User: How does a small helical protein grip a surface where acidic side chains surround a patch of alanines and leucines? The target is a MarR family transcriptional regulator from Hyphomicrobiales, possibly just one domain of it.

Target sequence: MAQASVDRFGFLLSDVARLYRAAFEREIAKSGLGVTPGEARALVRIAAINGMRQSEIAVALGIEPMTLSRYVDGLEKAGLVERQADPRDGRAKCVSTTEKAEDVLAAILAHADDLVTRLQANLAESDRQALNRALKTMRDNLARL

Starting minibinder sequence: MSYYERYIKRRVRRARESGGPFSEDDIYLEKRKRYRNYSPKTRAFLAEQFIQALREADLTDEERRLAIAKIRALRNADDDE

Computed backbone of the complex, before any changes:
């Protein structure tokens, strides 16, 4: 029964996610980009919707507000992001990327894309596309629970 | 559209608005300073994306040829240092 246990869908999903994250973190650590893996993930999220409130970024990443604040501090010191007061609520801070972040982001995403290509080796193109659609559907289903 | 596609479009637009041709020398100097600490793998990824964006950009054949040559030289020079 041990073999069936490790191949259940939930365990496979968890194992793939953990192994992917560990591989991504190793690639970022070796990249020379001067950002931590956490800072890299935060930077990608910030860039997706510039001007997002810091609290919303923390929710989107699934991390504590203080942890995100430390990542944003590091990114700001590196000149990759800037904070601005929300014009509608001066106590809230919004975060945007700078021009300096452009090739850092391009490099982070290239490392991620390369890793996905290697992860999906030996899959037919139609299977890769079907997998992507299925993951989106499952994410949306989970968001409604 | 990739970051490099947007980057190149913006640079071409600025060059045309200033009345001059697109110049690869400005890109070379800027990127050399930025890339000095990047790993060879990271630089290769960026060079590939840059070259792809240059192939798709609204450039003359001469502008494109010179810019691609510069990006390839930038990658090789940093590897030697």
């Amino acid at each position: 029964m041990a073999q069936a246990s490790v191949d259940r869908f939930g365990f496979l999903l968890s194992d793939v996610a953990r192994l992917y994250r560990a591989a991504f973190e190793r690639e970022i650590a070796k990249s020379g980009l001067g950002v931590t893996p956490g800072e890299a993930r935060a930077l990608v999220r910030i860039a997706a919707i510039n001007g997002m409130r810091q609290s919303e970024i923390a929710v989107a990443l699934g991390i504590e507000p203080m942890t995100l604040s430390r990542y944003v501090d590091g990114l700001e010191k590196a000149g990759l992001v800037e904070r601005q007061a929300d014009p509608r609520d001066g106590r809230a801070k919004c975060v945007s990327t700078t021009e300096k972040a452009e090739d850092v982001l391009a490099a982070i995403l290239a490392h991620a894309d390369d890793l996905v290509t290697r992860l999906q080796a030996n899959l037919a193109e139609s299977d890769r596309q079907a997998l992507n659609r299925a993951l989106k559907t499952m994410r949306d289903n989970l968001a409604r629970l | 559209m990739s970051y490099y596609e947007r980057y190149i479009k913006r640079r071409v637009r600025r060059a045309r608005e200033s009345g001059g041709p697109f110049s690869e020398d400005d890109i070379y100097l800027e990127k050399r300073k930025r890339y000095r600490n990047y790993s060879p793998k990271t630089r290769a990824f960026l060079a590939e994306q840059f070259i792809q964006a240059l192939r798709e950009a609204d450039l003359t054949d001469e502008e494109r040829r010179l810019a691609i040559a510069k990006i390839r030289a930038l990658r090789n020079a940093d590897d030697d240092e």

Advisor: Alanines offer little to wrap around, so a binder needs a close fit, while burying charged groups is costly unless they find partners. All the structures and binding effects here are computed predictions, not laboratory measurements.

User: The first candidate carries Y7R, in the binder's first helix. What happens?

Advisor: Predicted binding is essentially unchanged. Tyr7 only grazes the target's Glu102, and arginine, despite its complementary charge, finds no lasting partner. The starting sequence remains the working design.

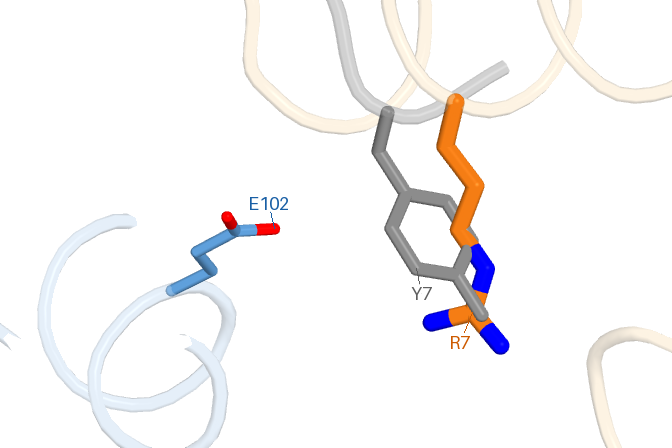
Y7R near target Glu102, with the old side chain in gray, the new one in orange and target residues in blue. Each close-up shows one of several predicted models, with close polar atoms joined by dashes; a bond that most other predictions lack is treated as absent in the text.

User: What about L46Y, in the third helix?

Advisor: Computed binding goes down sharply. Leu46 rests against the target's Ala106 and Ala107, and with tyrosine the binder has no reliable placement. A bulky ring with a polar tip probably fits that flat, nonpolar patch poorly.

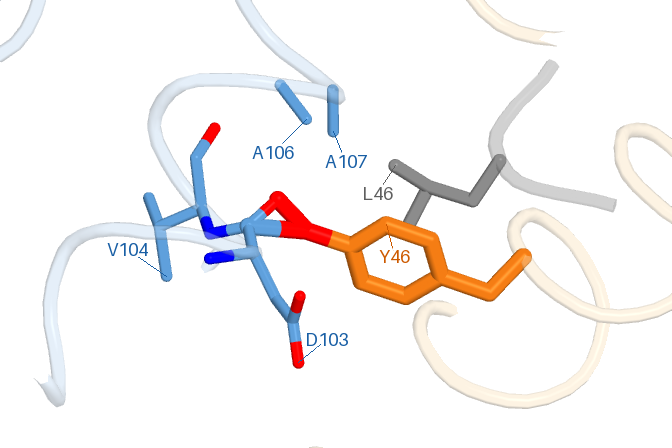
L46Y with target Asp103, Val104, Ala106 and Ala107.

User: And R34D/Y35K, in the second helix?

Advisor: Predicted binding is reduced, and the docking becomes uncertain. Arg34 forms a salt bridge with target Asp103, lies against Lys100 and hydrogen-bonds to its backbone, while Tyr35 just brushes Asp103. The new aspartate may repel Asp103, but the two mutations cannot be judged separately.

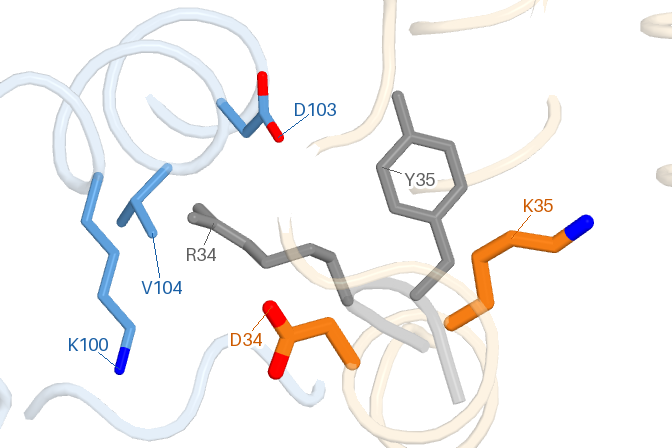
R34D/Y35K with target Lys100, Asp103 and Val104.

User: How does R10I fare, back in the first helix?

Advisor: Computed binding goes down. Arg10 pairs with the target's Glu99 and Glu102, whereas the short, uncharged isoleucine makes no consistent contact. Losing those salt bridges is the likely cost.

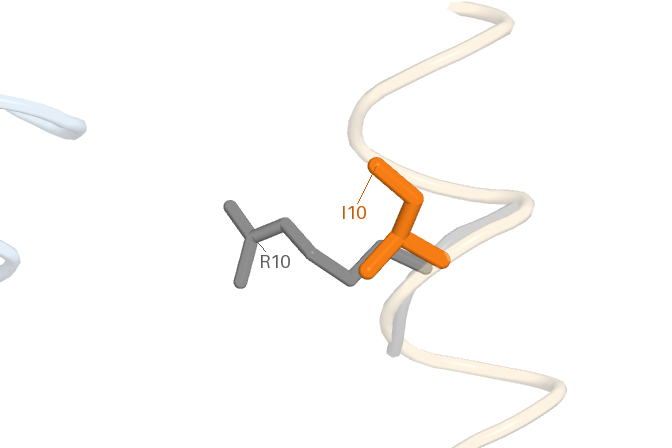
R10I, with the old binder overlaid on the new pose and no target residue near enough to draw.

User: What does Y4N/L46Y do?

Advisor: Predicted binding is reduced, with no dependable pose. Both Tyr4, in the first helix, and Leu46 normally cover target Ala106. The drop is smaller than with L46Y alone, but the contacts do not explain why.

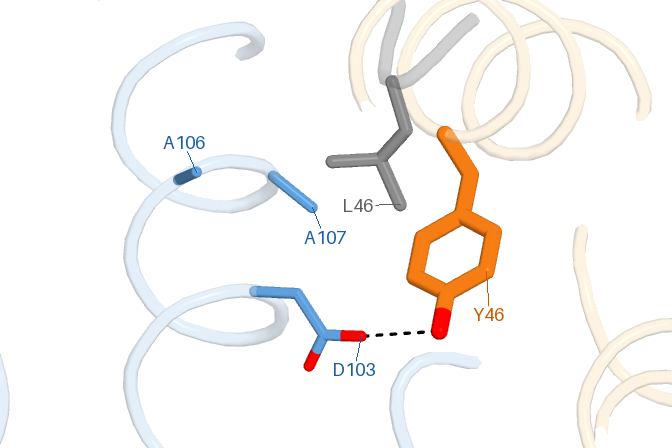
L46Y in the Y4N/L46Y candidate, with target Asp103, Ala106 and Ala107.

User: What comes of K31M/L46I?

Advisor: There is a large fall in computed binding, and the binder's position is unresolved. Methionine cannot keep the salt bridge from Lys31, in the second helix, to target Asp103. Isoleucine branches closer to the backbone than leucine and may meet the target alanines differently. Either could be responsible.

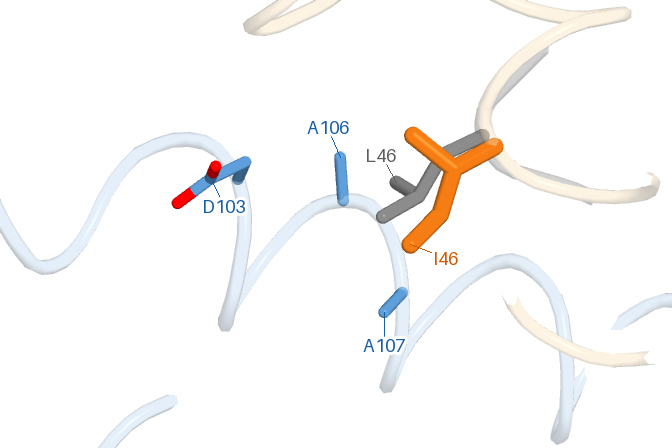
L46I overlaid on the earlier design's pose, with target Asp103, Ala106 and Ala107.

User: How about Y3M/T42L?

Advisor: Predicted binding is greatly reduced, and no clear arrangement emerges. Tyr3, in the first helix, lies on target Leu105 and Leu109. Thr42, in the third, touches target Leu33 and hydrogen-bonds to His111 and the Ser31 backbone. Leucine has no hydroxyl for such bonds, though losing the Tyr3 ring may also matter.

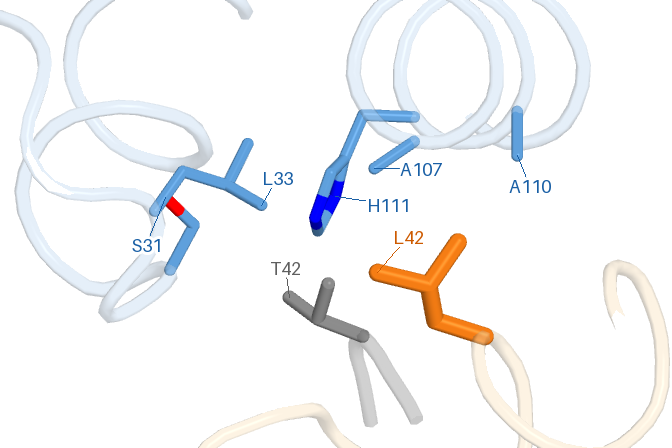
T42L with target Ser31, Leu33, Ala107, Ala110 and His111.

User: What is the result of R10K/K31V?

Advisor: Computed binding drops steeply, leaving the docking in doubt. Valine cannot replace Lys31's salt bridge to target Asp103. Lysine at position 10 keeps the charge but may span the target's Glu99 and Glu102 less well than arginine's broad tip. Neither effect is isolated.

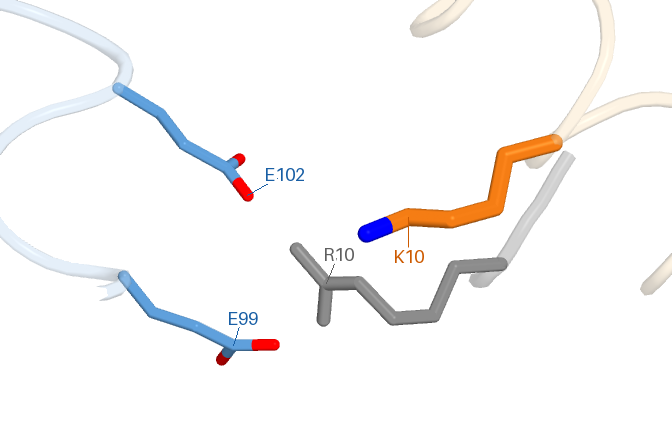
R10K with target Glu99 and Glu102.

User: And Y7K?

Advisor: Predicted binding stays about level. Lysine gives up tyrosine's faint contact with target Glu102 and gains nothing stable, while the binder's Arg34 loses its hydrogen bond to the target's Lys100 backbone. As with arginine, a nearby acid does not guarantee a salt bridge. The working design is still the starting one.

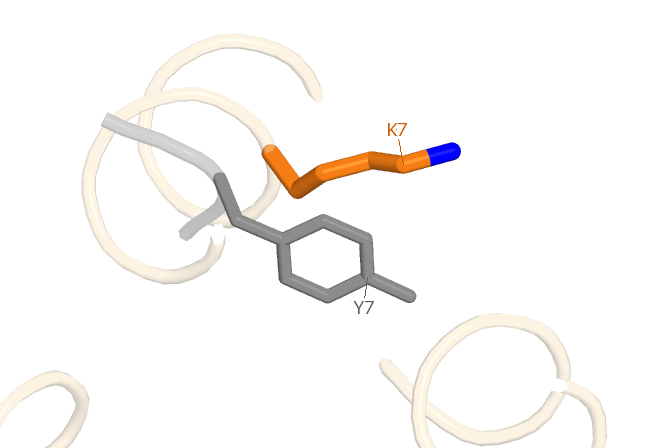
Y7K, with the old binder overlaid on the new pose and no target residue within drawing range.

User: What happens with R34D/K41H?

Advisor: Predicted binding is much reduced, and the complex has no trustworthy pose. Lys41, in the third helix, bridges to target Glu27 and Asp114 and leans on His111, though it is also near the positive Arg118. A mostly neutral histidine would weaken those bridges, and Asp34 again replaces a partner for target Asp103 with a like charge. Both may contribute.

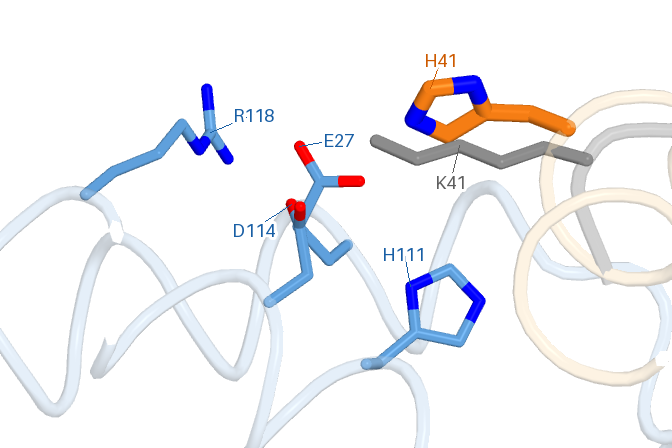
K41H with target Glu27, His111, Asp114 and Arg118.

User: What about K41S/Q49K, both in the third helix?

Advisor: Computed binding goes up, and this becomes the working design. Ser41 only skims target His111, shedding the lysine's salt bridges along with its closeness to Arg118. Gln49 had hydrogen-bonded to the target's Ala106 backbone; Lys49 instead lies along Ala110 and Asp113 and forms a salt bridge with the latter. Moving the positive charge to a spot with an acidic partner and no such repulsion plausibly helps, though neither mutation earns the credit alone.

Elsewhere, the binder's Tyr3 gains a hydrogen bond to the Glu102 backbone, Tyr7 gains one to Asp103, and Tyr4 reaches Ala110. The binder's Arg34 and Ser39 each lose a hydrogen bond to target backbone, and Thr42 leaves Leu33.

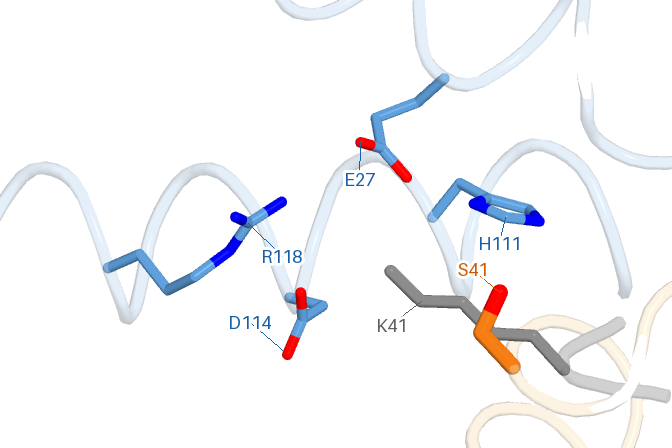
K41S with target Glu27, His111, Asp114 and Arg118.

User: On that background, what does Y4N/L46D do?

Advisor: Computed binding goes down a long way, with no convincing placement. Tyr4 now lies over target Ala106 and Ala110 and hydrogen-bonds to their backbones, which the shorter asparagine may not reach. Aspartate at 46 would put a charge on the nonpolar patch that leucine covers. Both are plausible causes.

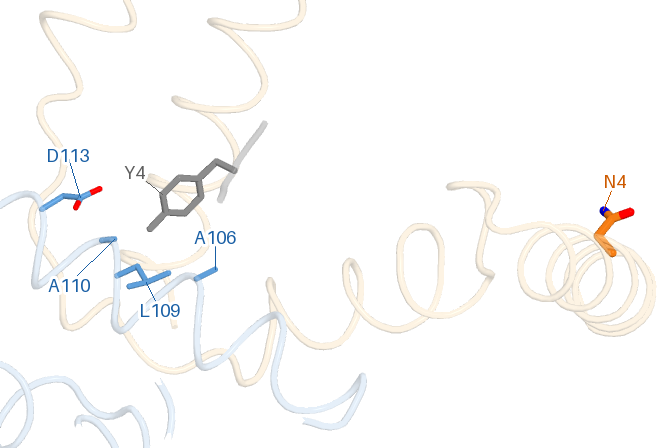
Y4N overlaid on the earlier design's pose, with target Ala106, Leu109, Ala110 and Asp113.

User: And T42H by itself?

Advisor: Predicted binding is sharply reduced, and the binder no longer settles in a definite position. Thr42 sits against target His111, hydrogen-bonding to it and to the Ser31 backbone. Histidine can form hydrogen bonds too, so its size and geometry are the likelier problem.

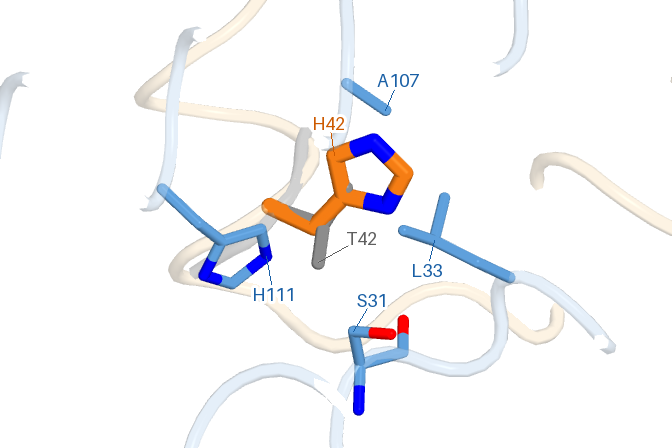
T42H overlaid on the earlier design's pose, with target Ser31, Leu33, Ala107 and His111.

User: How does F45L fare, a turn further along that helix?

Advisor: Predicted binding is improved, so the working design takes on Leu45. Phenylalanine and leucine touch the same target residues: Ala110, His111 and Asp114. The smaller side chain may seat more comfortably, but the contacts alone do not explain the gain.

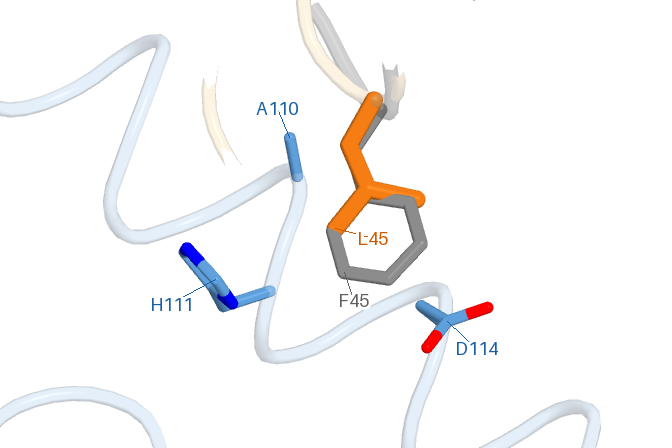
F45L with target Ala110, His111 and Asp114.

User: What about L45F/L46W?

Advisor: Computed binding falls heavily, and the pose is uncertain. This undoes the last gain and puts tryptophan where Leu46 meets target Ala106 and Ala107. Earlier designs dock with Phe45, so crowding by tryptophan is the stronger suspect, although it is not tried alone.

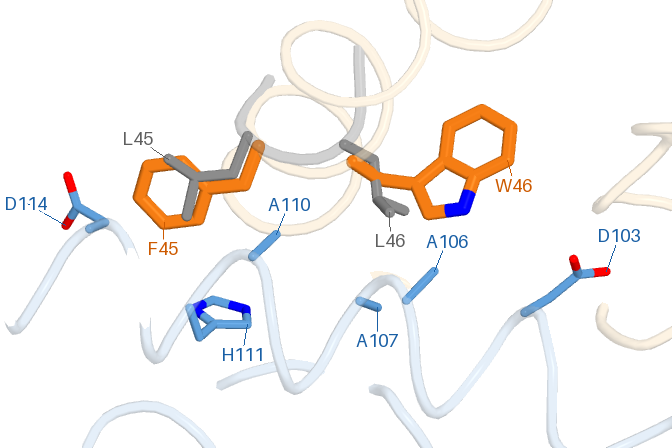
L45F/L46W with target Asp103, Ala106, Ala107, Ala110, His111 and Asp114.

User: What does Y4M/T42Q give?

Advisor: Predicted binding is far lower, without a reliable docked structure. Methionine lacks Tyr4's hydroxyl for bonding to the target backbone at Ala106 and Ala110. Glutamine may be too long for Thr42's place between target Ser31 and His111, which would fit the results with leucine and histidine, but the blame cannot be divided.

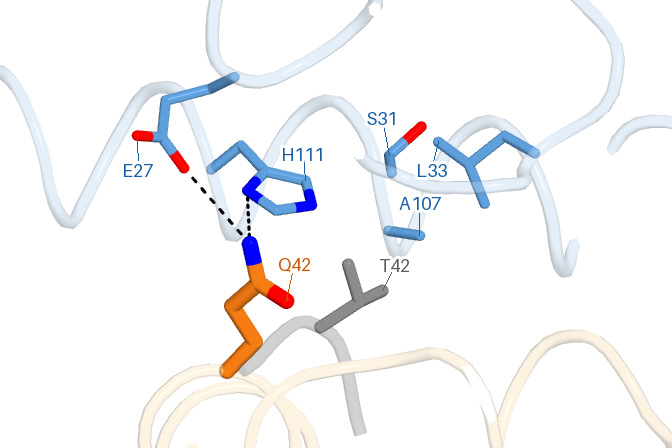
T42Q with target Glu27, Ser31, Leu33, Ala107 and His111.

User: And L46F?

Advisor: Computed binding goes down. Phenylalanine still covers target Ala106 and Ala107, but the binder's Tyr3 loses Leu105, Leu109 and its hydrogen bond to the Glu102 backbone, touching Asp103 instead. The binder's Arg34 regains its bond to the Lys100 backbone. The larger ring seems to preserve local contact while disturbing the first helix's fit.

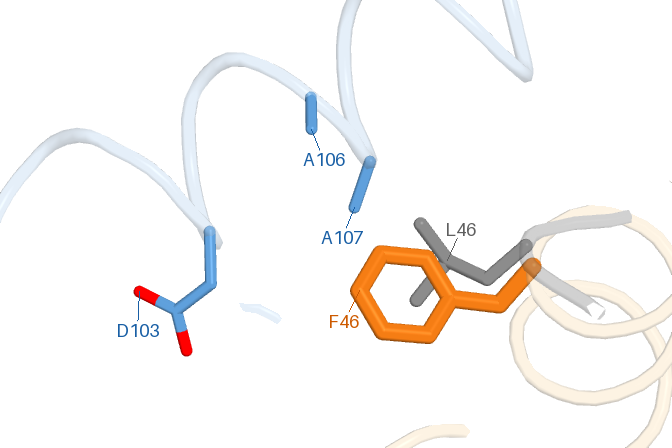
L46F with target Asp103, Ala106 and Ala107.

User: What happens with R34L/K70Y, in the second and fourth helices?

Advisor: Computed binding goes up greatly, and both mutations join the working design. By this stage Arg34 has no salt bridge to target Asp103; it touches Val104 and sits near the like-charged Lys100. Leu34 rests against Asp103, presumably easing that repulsion without adding the negative charge that aspartate brought. Position 70 has no persistent target contact as lysine or tyrosine, but an indirect contribution cannot be excluded.

The binder's Arg14 also gains contact with Glu99 and a salt bridge to Glu102, and Tyr7 reaches Ala106. In exchange, its Arg11 loses a bridge to Glu102, Tyr4 loses its close fit on Ala110, and Phe50 leaves Ala106.

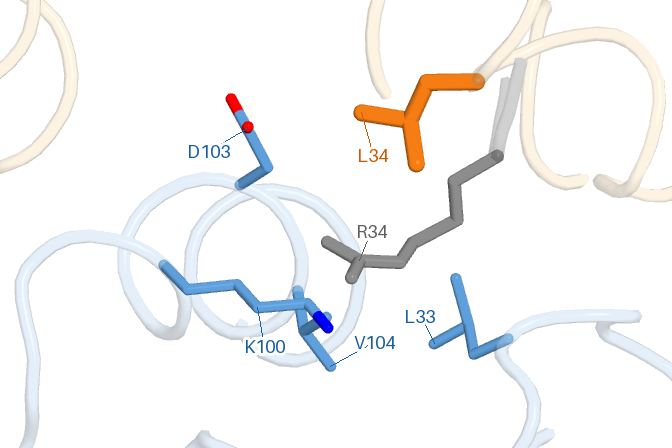
R34L with target Leu33, Lys100, Asp103 and Val104.

User: Which design is best overall?

Advisor: That last candidate, which carries R34L/K41S/F45L/Q49K/K70Y. Its predicted binding is greatly improved over the start, and its interface is modelled with confidence.

Final sequence: MSYYERYIKRRVRRARESGGPFSEDDIYLEKRKLYRNYSPSTRALLAEKFIQALREADLTDEERRLAIAYIRALRNADDDE

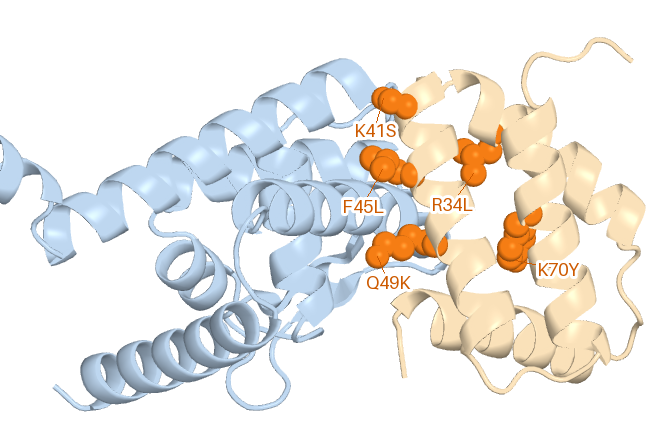
The final complex, with the target in pale blue, the binder in pale orange and side chains that differ from the start as orange spheres.

User: So what does this target want from a binder?

Advisor: The predictions favor medium-sized nonpolar side chains over the target's Ala106, Ala107 and Ala110, with leucine at binder positions 45 and 46. Beside these, the binder's Tyr3 covers target Leu105 and Leu109, and both Tyr3 and Tyr4 hydrogen-bond to target backbone. Position 42 appears to need a small polar residue such as threonine, linking target Ser31 and His111, while the binder's loop residues Tyr38 and Ser39 hold Leu33 and Ser31.

Positive charges are favored where they reach an acid: binder Arg10 at Glu102, Arg14 at Glu99 and Glu102, Lys31 at Asp103 and Lys49 at Asp113. The best design has neutral residues at 34 and 41, where the original side chains can approach the target's Lys100 and Arg118, though that evidence comes from paired mutations.

The predictions argue against aromatic rings at 46, larger residues at 42, a nonpolar replacement for Arg10 and, less directly, acids at 34 or 46.